Replacements in a minibinder against an Acidobacteriota anti-sigma factor antagonist

The starting design was an 80-residue minibinder that rested its first and third helices on a mostly helical surface of an anti-sigma factor antagonist from Acidobacteriota.

Target sequence (possibly one domain of the protein): MIHMEKSQDGHKITITLQGKVTFENTGEIREKMKEILREEGIKELILNMGEVSFIDSSGLGLLVSIKNTMIRKDGTFSMINLTDTVKKIMKQTGLDKYFGIN

Starting design: SLSKEERRKILFSRLDAALKILKTGTEDEKKKAVEALLDILAFARKVGDDDVAGYAQFLIEHVANLKDEDDIKRLEEILQ

Co-folded model of the target and the binder:
Amino acid sequence: MIHMEKSQDGHKITITLQGKVTFENTGEIREKMKEILREEGIKELILNMGEVSFIDSSGLGLLVSIKNTMIRKDGTFSMINLTDTVKKIMKQTGLDKYFGIN
Amino acid sequence: SLSKEERRKILFSRLDAALKILKTGTEDEKKKAVEALLDILAFARKVGDDDVAGYAQFLIEHVANLKDEDDIKRLEEILQ
Repeated sequence: MIHMEKSQDGHKITITLQGKVTFENTGEIREKMKEILREEGIKELILNMGEVSFIDSSGLGLLVSIKNTMIRKDGTFSMINLTDTVKKIMKQTGLDKYFGIN
Repeated sequence: SLSKEERRKILFSRLDAALKILKTGTEDEKKKAVEALLDILAFARKVGDDDVAGYAQFLIEHVANLKDEDDIKRLEEILQ
């Protein structure tokens, strides 16, 4: 089971994810993200990944899709507090550079 | 016929295999992996699966280094 918390300050939304972002739950996360991002005024989305212990390719695809949604809205997408495990997984695909993760 | 979620699982499995080949395969194997990625991308766009399409496009552009629309178009013509 994945847990999502939303915090909003004007046009900035921070989403905190907790658990594993895998094939079992990426559909649920996507539907919740669609609801959250329906608001036209949202220009900045930050994912707090500090409690995300693992991600698979379906989760990586979800993250790419979220970035593309924010580009279409003329907004920005960033991630913070990534665990070493998730950073390593992203580095193996080059997604660390794609998302600007140090 | 497969459910949407079963199909998505199969497509991500194919994307995983293609990525492995792009990283470690011979040049001939990499060409076949790019062909598979283009097929997956076209299918994902047809059925509206943004997660599969986004990841397939990322692999083509940033792992296979085919970022220019003209380069992708030329590859599609060759693969006919």

On the binder's first helix, Arg8 and Lys9 lay against target Phe23, Phe12 covered target Ser57, Ser58 and Gly61, and Asp16 hydrogen-bonded to target Ser57. Further along, Leu19 met target Thr93 and Lys23 hydrogen-bonded to the backbone of target Gln92. On the third helix, Asp51 sat against target Arg30, Gly61 and Leu62, forming a salt bridge with Arg30 and a hydrogen bond with target Ser65. Binder Tyr55 rested on target Ser57, Leu60 and Gly61, binder Phe58 on target Thr93, Leu95 and Tyr98, and binder His62 on target Tyr98.

All structures and outcomes came from structure prediction, and none was measured in an assay. Each candidate was made from, and compared with, the best design at that point, called the parent.

(1) K9V came out far behind in the prediction. Valine still touched target Phe23, as lysine had, but binder Arg8 lost its contact with that ring and binder Tyr55 lost its contact with target Ser57. A short, branched side chain may have seated the first helix differently, and the starting design remained the parent.

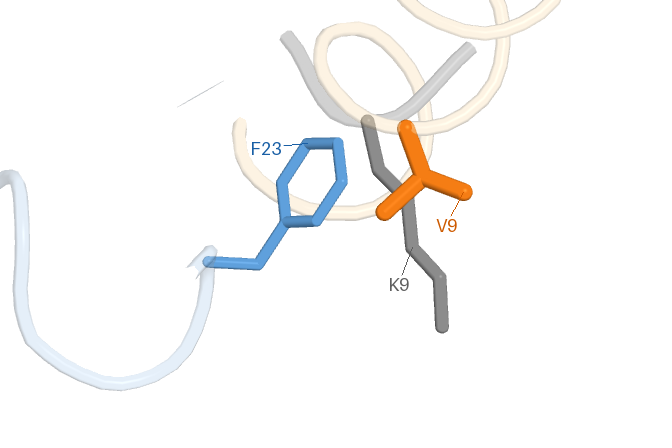
K9V beside target Phe23, with the old side chain in gray, the new one in orange and target residues in blue. These views use one predicted model apiece and draw its polar contacts as dashes; the text goes by what most predictions agree on, which may be fewer bonds.

(2) With G54F, computed binding went down sharply. Binder Gly54, on the third helix, had only grazed target Val64 and Asn68, and with phenylalanine there the complex could not be modelled confidently. The gap between the helices was probably too narrow for an aromatic ring.

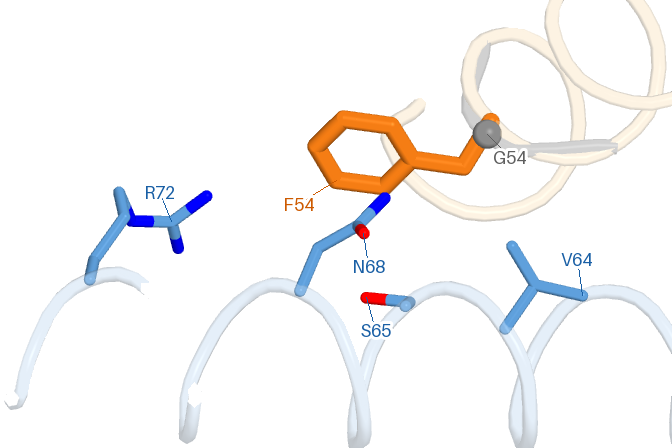
G54F with target Val64, Ser65, Asn68 and Arg72.

(3) G54A left predicted binding essentially unchanged. The added methyl group settled against target Val64 and Ser65, while binder Phe12 lost touch with target Gly61. The site evidently had room for alanine, but with no net gain the parent was kept.

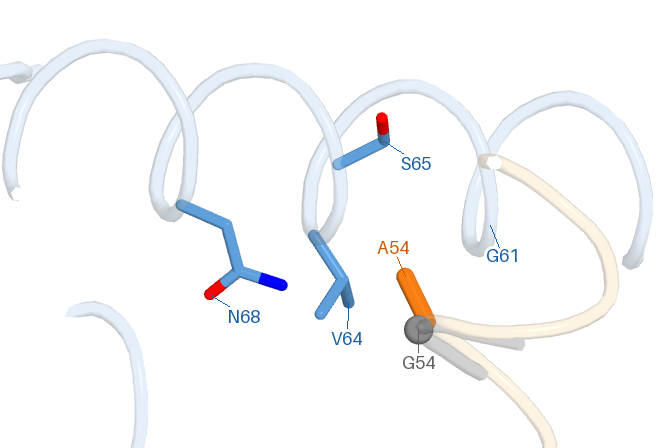
G54A with target Gly61, Val64, Ser65 and Asn68.

(4) H62L was a much poorer predicted binder. Histidine had lain against target Tyr98 at the edge of the interface, and the leucine version had no reliable placement. A flat, polar ring may have suited the tyrosine better than a branched aliphatic group.

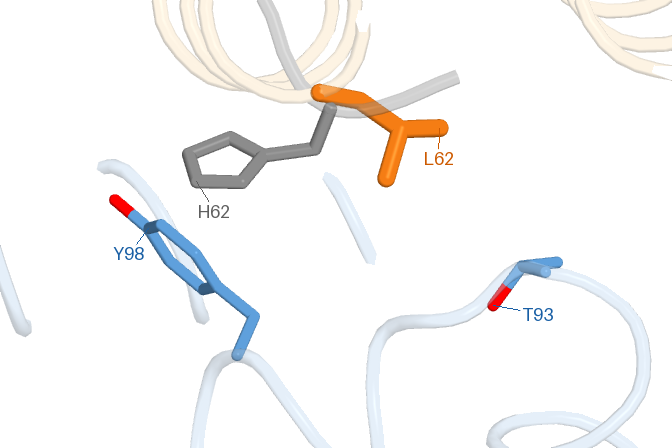
H62L near target Thr93 and Tyr98.

(5) Predicted binding was weaker for D51P. Proline kept the packing against target Arg30, Gly61 and Leu62, but could form neither the salt bridge to Arg30 nor the hydrogen bond to Ser65. Arg30 instead engaged binder Asp50 and the backbone of binder Gly48. These substitutes apparently did not make up for the lost polar contacts or for proline's constraint on the backbone.

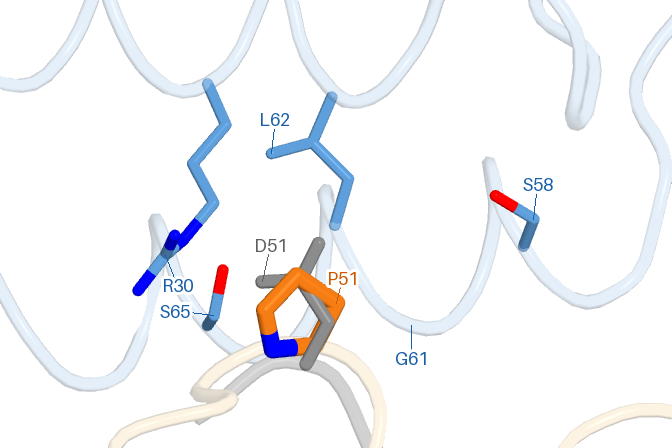
D51P among target Arg30, Ser58, Gly61, Leu62 and Ser65.

(6) L19F/D50N/G54M fell well behind the parent in the prediction. Each new residue gained contact: Phe19 reached target Gln92 as well as Thr93, Asn50 made a backbone hydrogen bond to target Ser65, and Met54 lay across target Val64, Ser65 and Asn68. Binder Arg8 also gained a hydrogen bond to target Ser58. However, binder Phe12 left target Gly61, binder Phe58 left target Thr93, and the bond from binder Lys23 to target Gln92 broke. The added bulk may have displaced established contacts, though no single replacement could be blamed.

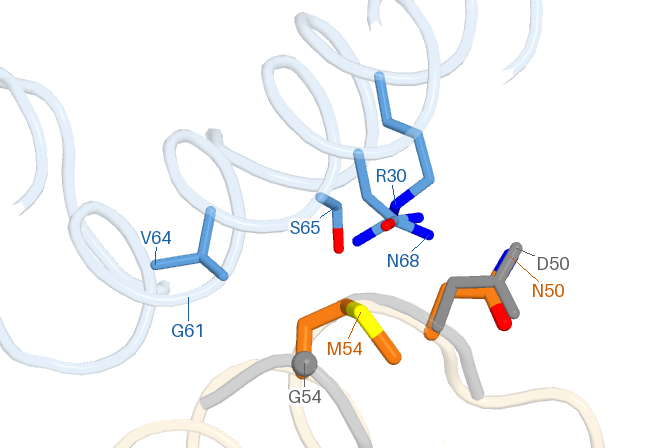
G54M and D50N with target Arg30, Gly61, Val64, Ser65 and Asn68.

(7) L19D/K23E/F58W gave far weaker predicted binding. No dependable complex emerged. The original residues had all faced the target stretch from Gln92 to Tyr98. Aspartate put a charge where leucine had met Thr93, glutamate could not donate lysine's hydrogen bond, and tryptophan needed more room than phenylalanine. Any of these could have been responsible.

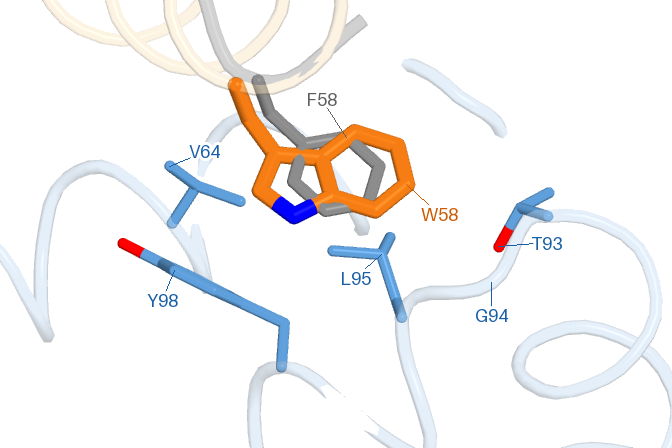
F58W with target Val64, Thr93, Gly94, Leu95 and Tyr98.

(8) Computed binding dropped steeply with Y55V. Tyrosine had spanned target Ser57, Leu60 and Gly61 in the middle of the interface, and without it the binder's position became uncertain. Glycine leaves an open patch on a helix that a broad ring can cover, and valine was probably too short to do so.

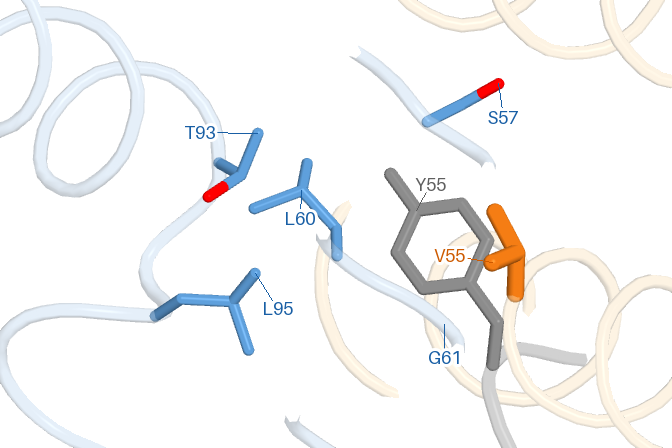
Y55V facing target Ser57, Leu60, Gly61, Thr93 and Leu95.

(9) F12Y/D16G/K23Q came out far behind in the prediction. The model could not place it with confidence. Tyrosine added a hydroxyl to the ring over target Ser57, Ser58 and Gly61, glycine removed the side chain bonded to target Ser57, and glutamine shortened the one reaching target Gln92. Glycine also tends to destabilize helices, but these effects could not be separated.

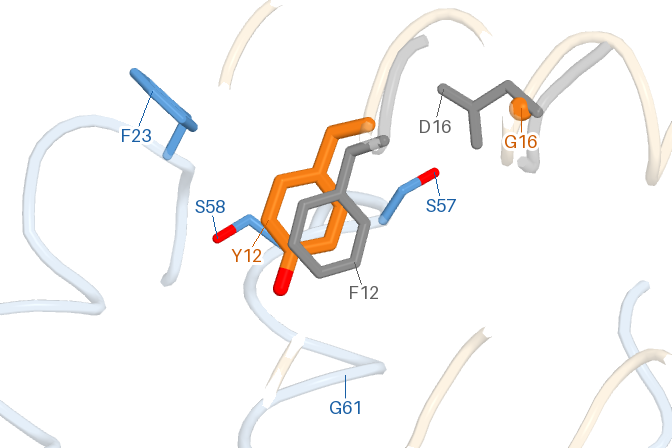
F12Y and D16G with target Phe23, Ser57, Ser58 and Gly61.

(10) R8K was a better predicted binder and became the parent. Lysine lay against target Phe23 just as arginine had, and kept the positive charge, so the contacts did not explain the gain.

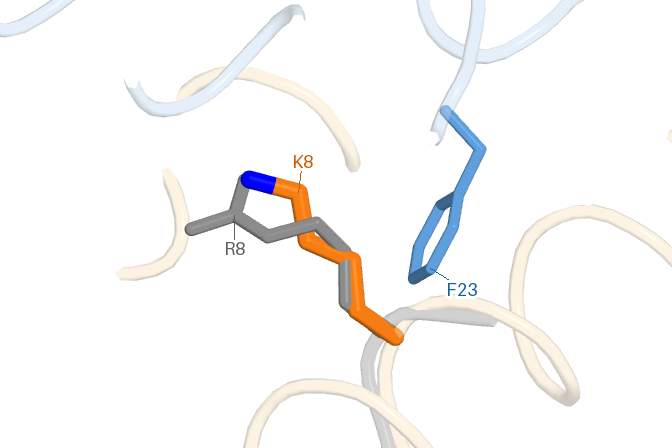
R8K beside target Phe23.

(11) For E5D/F12Y/D51V, predicted binding was much weaker. Asp5 made fuller contact with target Phe23 than glutamate had. Tyr12 also reached Phe23 and stayed on target Ser57 and Ser58, but no longer covered Gly61. Val51 packed against target Arg30, Gly61 and Leu62 without aspartate's polar bonds, leaving the salt bridge to binder Asp50. The shifted ring and the lost bonds were both plausible causes.

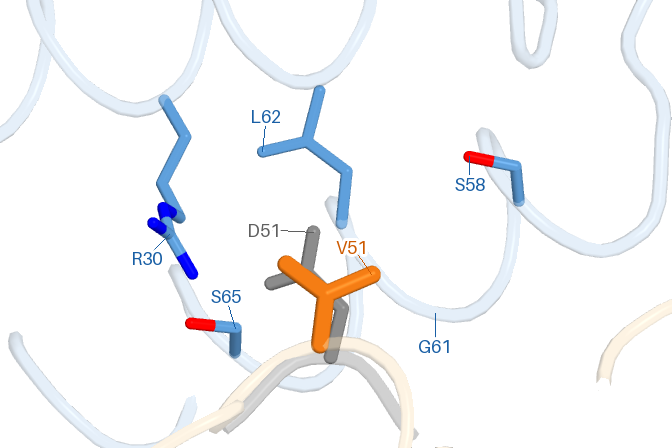
D51V among target Arg30, Ser58, Gly61, Leu62 and Ser65.

(12) F12I alone sent computed binding far down. No convincing arrangement of the two chains was found. Since isoleucine is also hydrophobic, the shallow patch at target Ser57, Ser58 and Gly61 seemed to need the reach and flat face of phenylalanine.

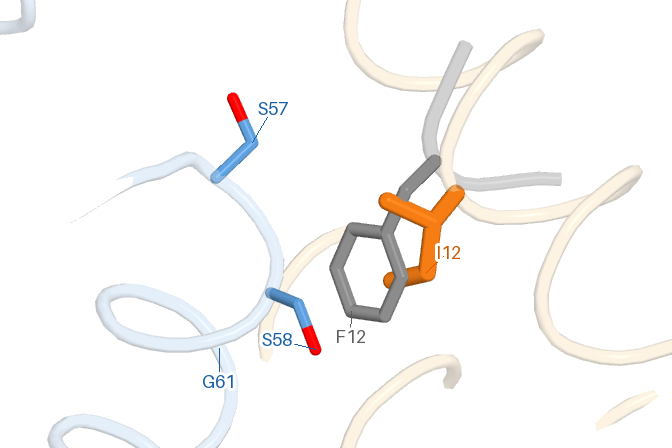
F12I opposite target Ser57, Ser58 and Gly61.

(13) G54I was a far poorer predicted binder. Like phenylalanine at this position, isoleucine left the complex without a trustworthy model. Together with the tolerance of alanine, this suggested that the space beside target Val64 and Asn68 comfortably held little more than a methyl group.

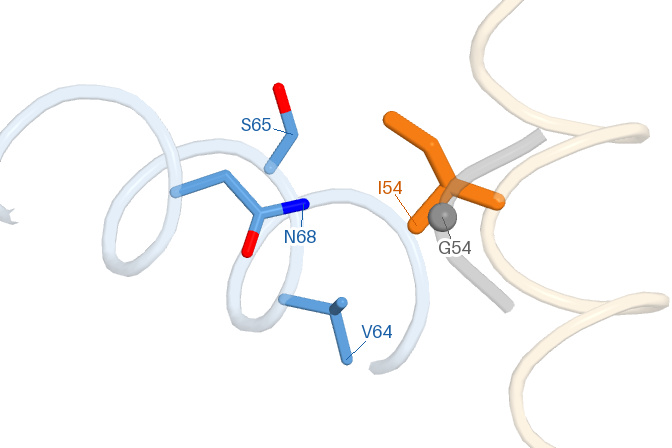
G54I with target Val64, Ser65 and Asn68.

(14) E5Y/F12N/D51R trailed the parent by a wide margin in the prediction. Its placement on the target was unresolved. Tyrosine enlarged a residue that had only brushed target Phe23, asparagine removed the ring over target Gly61, and arginine set a positive charge opposite target Arg30. The last two changes looked chemically unfavorable, but neither was tested alone.

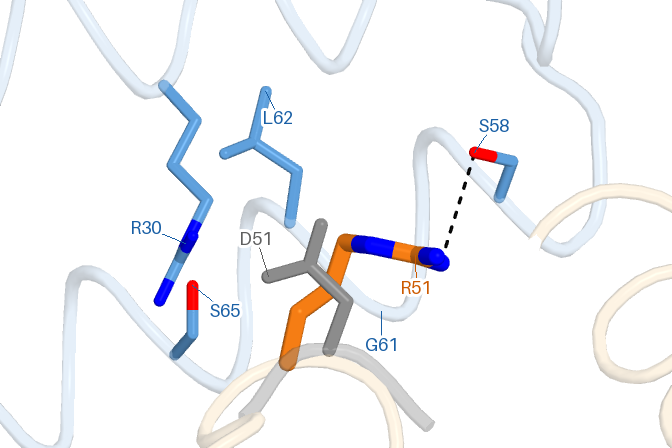
D51R with target Arg30, Ser58, Gly61, Leu62 and Ser65.

(15) D51M came out level in the prediction, and the parent was retained. Methionine gave up the salt bridge to target Arg30 and the hydrogen bond to Ser65, but packed against target Thr26, Arg30, Gly61 and Leu62, while binder Asp50 paired with Arg30. Charge at position 51 was therefore dispensable. A long, flexible side chain may have compensated through packing in a way proline could not.

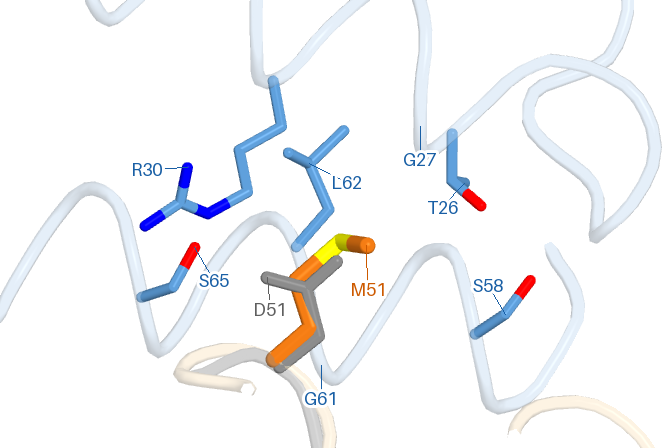
D51M with target Thr26, Gly27, Arg30, Ser58, Gly61, Leu62 and Ser65.

(16) Computed binding went down with K23Y. The hydrogen bond from lysine to the backbone of target Gln92 disappeared, and tyrosine only skimmed target Gln92, Thr93 and Gly94. A flexible amine probably suited this exposed backbone better than a rigid ring.

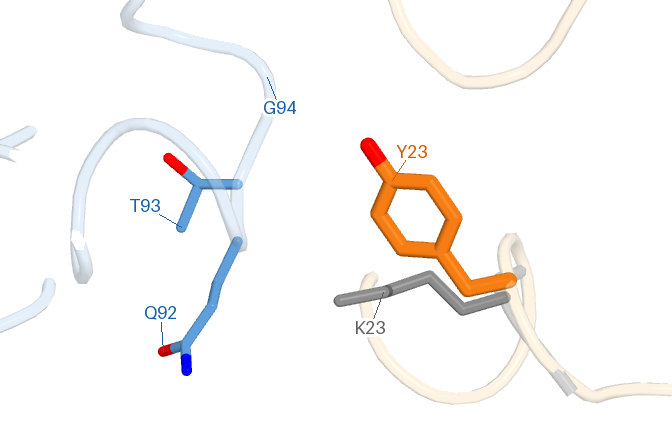
K23Y near target Gln92, Thr93 and Gly94.

(17) D51E came out ahead in the prediction and became the parent. Glutamate kept the salt bridge to target Arg30 and the contacts with Gly61 and Leu62, and also packed against Arg30, although the hydrogen bond to Ser65 was lost. It plausibly combined aspartate's charge with some of methionine's reach.

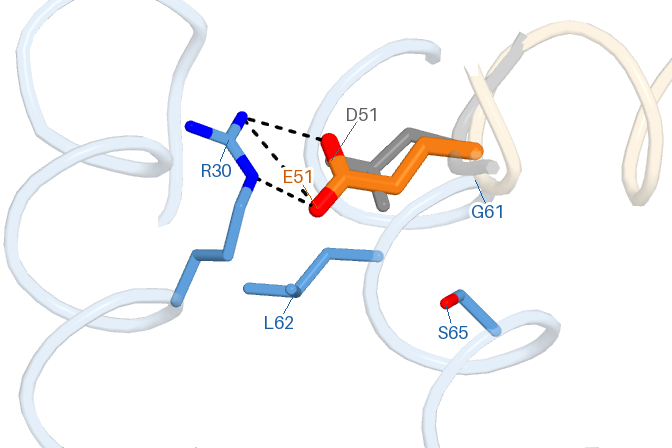
D51E with target Arg30, Gly61, Leu62 and Ser65.

(18) Predicted binding was stronger for K8S/G54A/F58Y, which was carried forward. Ser8 had little contact with target Phe23, but removed a positive charge that had lain close to target Arg30. Ala54 filled the space against target Val64 and Ser65. Tyr58 preserved the ring's packing on target Thr93, Leu95 and Tyr98 and added hydrogen bonds to the backbone of Thr93, Gly94 and Leu95. G54A alone had been neutral in the starting design, which pointed toward the new hydroxyl or the relieved repulsion, but neither was isolated.

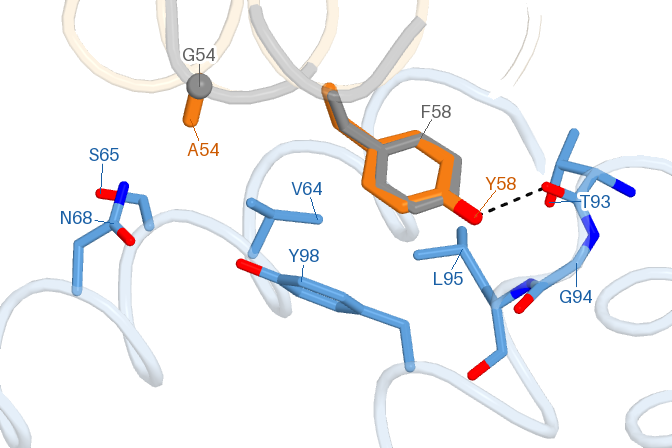
F58Y and G54A with target Val64, Ser65, Asn68, Thr93, Gly94, Leu95 and Tyr98.

Candidate 18 was the best design overall and a far better predicted binder than the start, from which it differed by R8S/D51E/G54A/F58Y. Its interface was modelled with confidence and also included binder Val63 against target Thr93.

Final design: SLSKEERSKILFSRLDAALKILKTGTEDEKKKAVEALLDILAFARKVGDDEVAAYAQYLIEHVANLKDEDDIKRLEEILQ

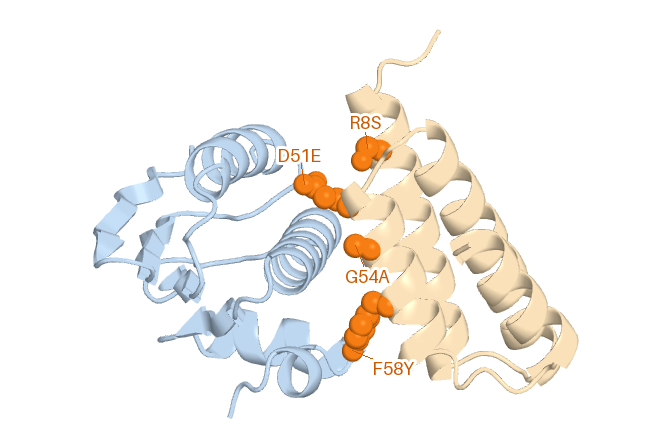
The final complex, with the target in pale blue, the binder in pale orange and the side chains that differ from the start as orange spheres.

The predictions favored a binder that covered the target helix from Ser57 to Gly61 with aromatic rings, Phe12 and Tyr55, and kept glycine or alanine at position 54, opposite target Val64. At position 51 they preferred glutamate, which both packed against target Arg30 and paired with its charge. Around target Gln92 to Tyr98, the favored arrangement had Lys23 bonding to the backbone, His62 against Tyr98, and a ring at position 58, with tyrosine's hydroxyl a possible advantage. Lys9 was best kept beside target Phe23, and Asp16 and Leu19 persisted, though neither was tested alone.

The predictions argued against branched aliphatic residues at binder positions 9, 12, 55 and 62, bulk at 54, proline at 51 and tyrosine at 23. Less certainly, they also disfavored positive charge near target Arg30. Added contacts were no guarantee of stronger computed binding, particularly when established ones were lost in exchange.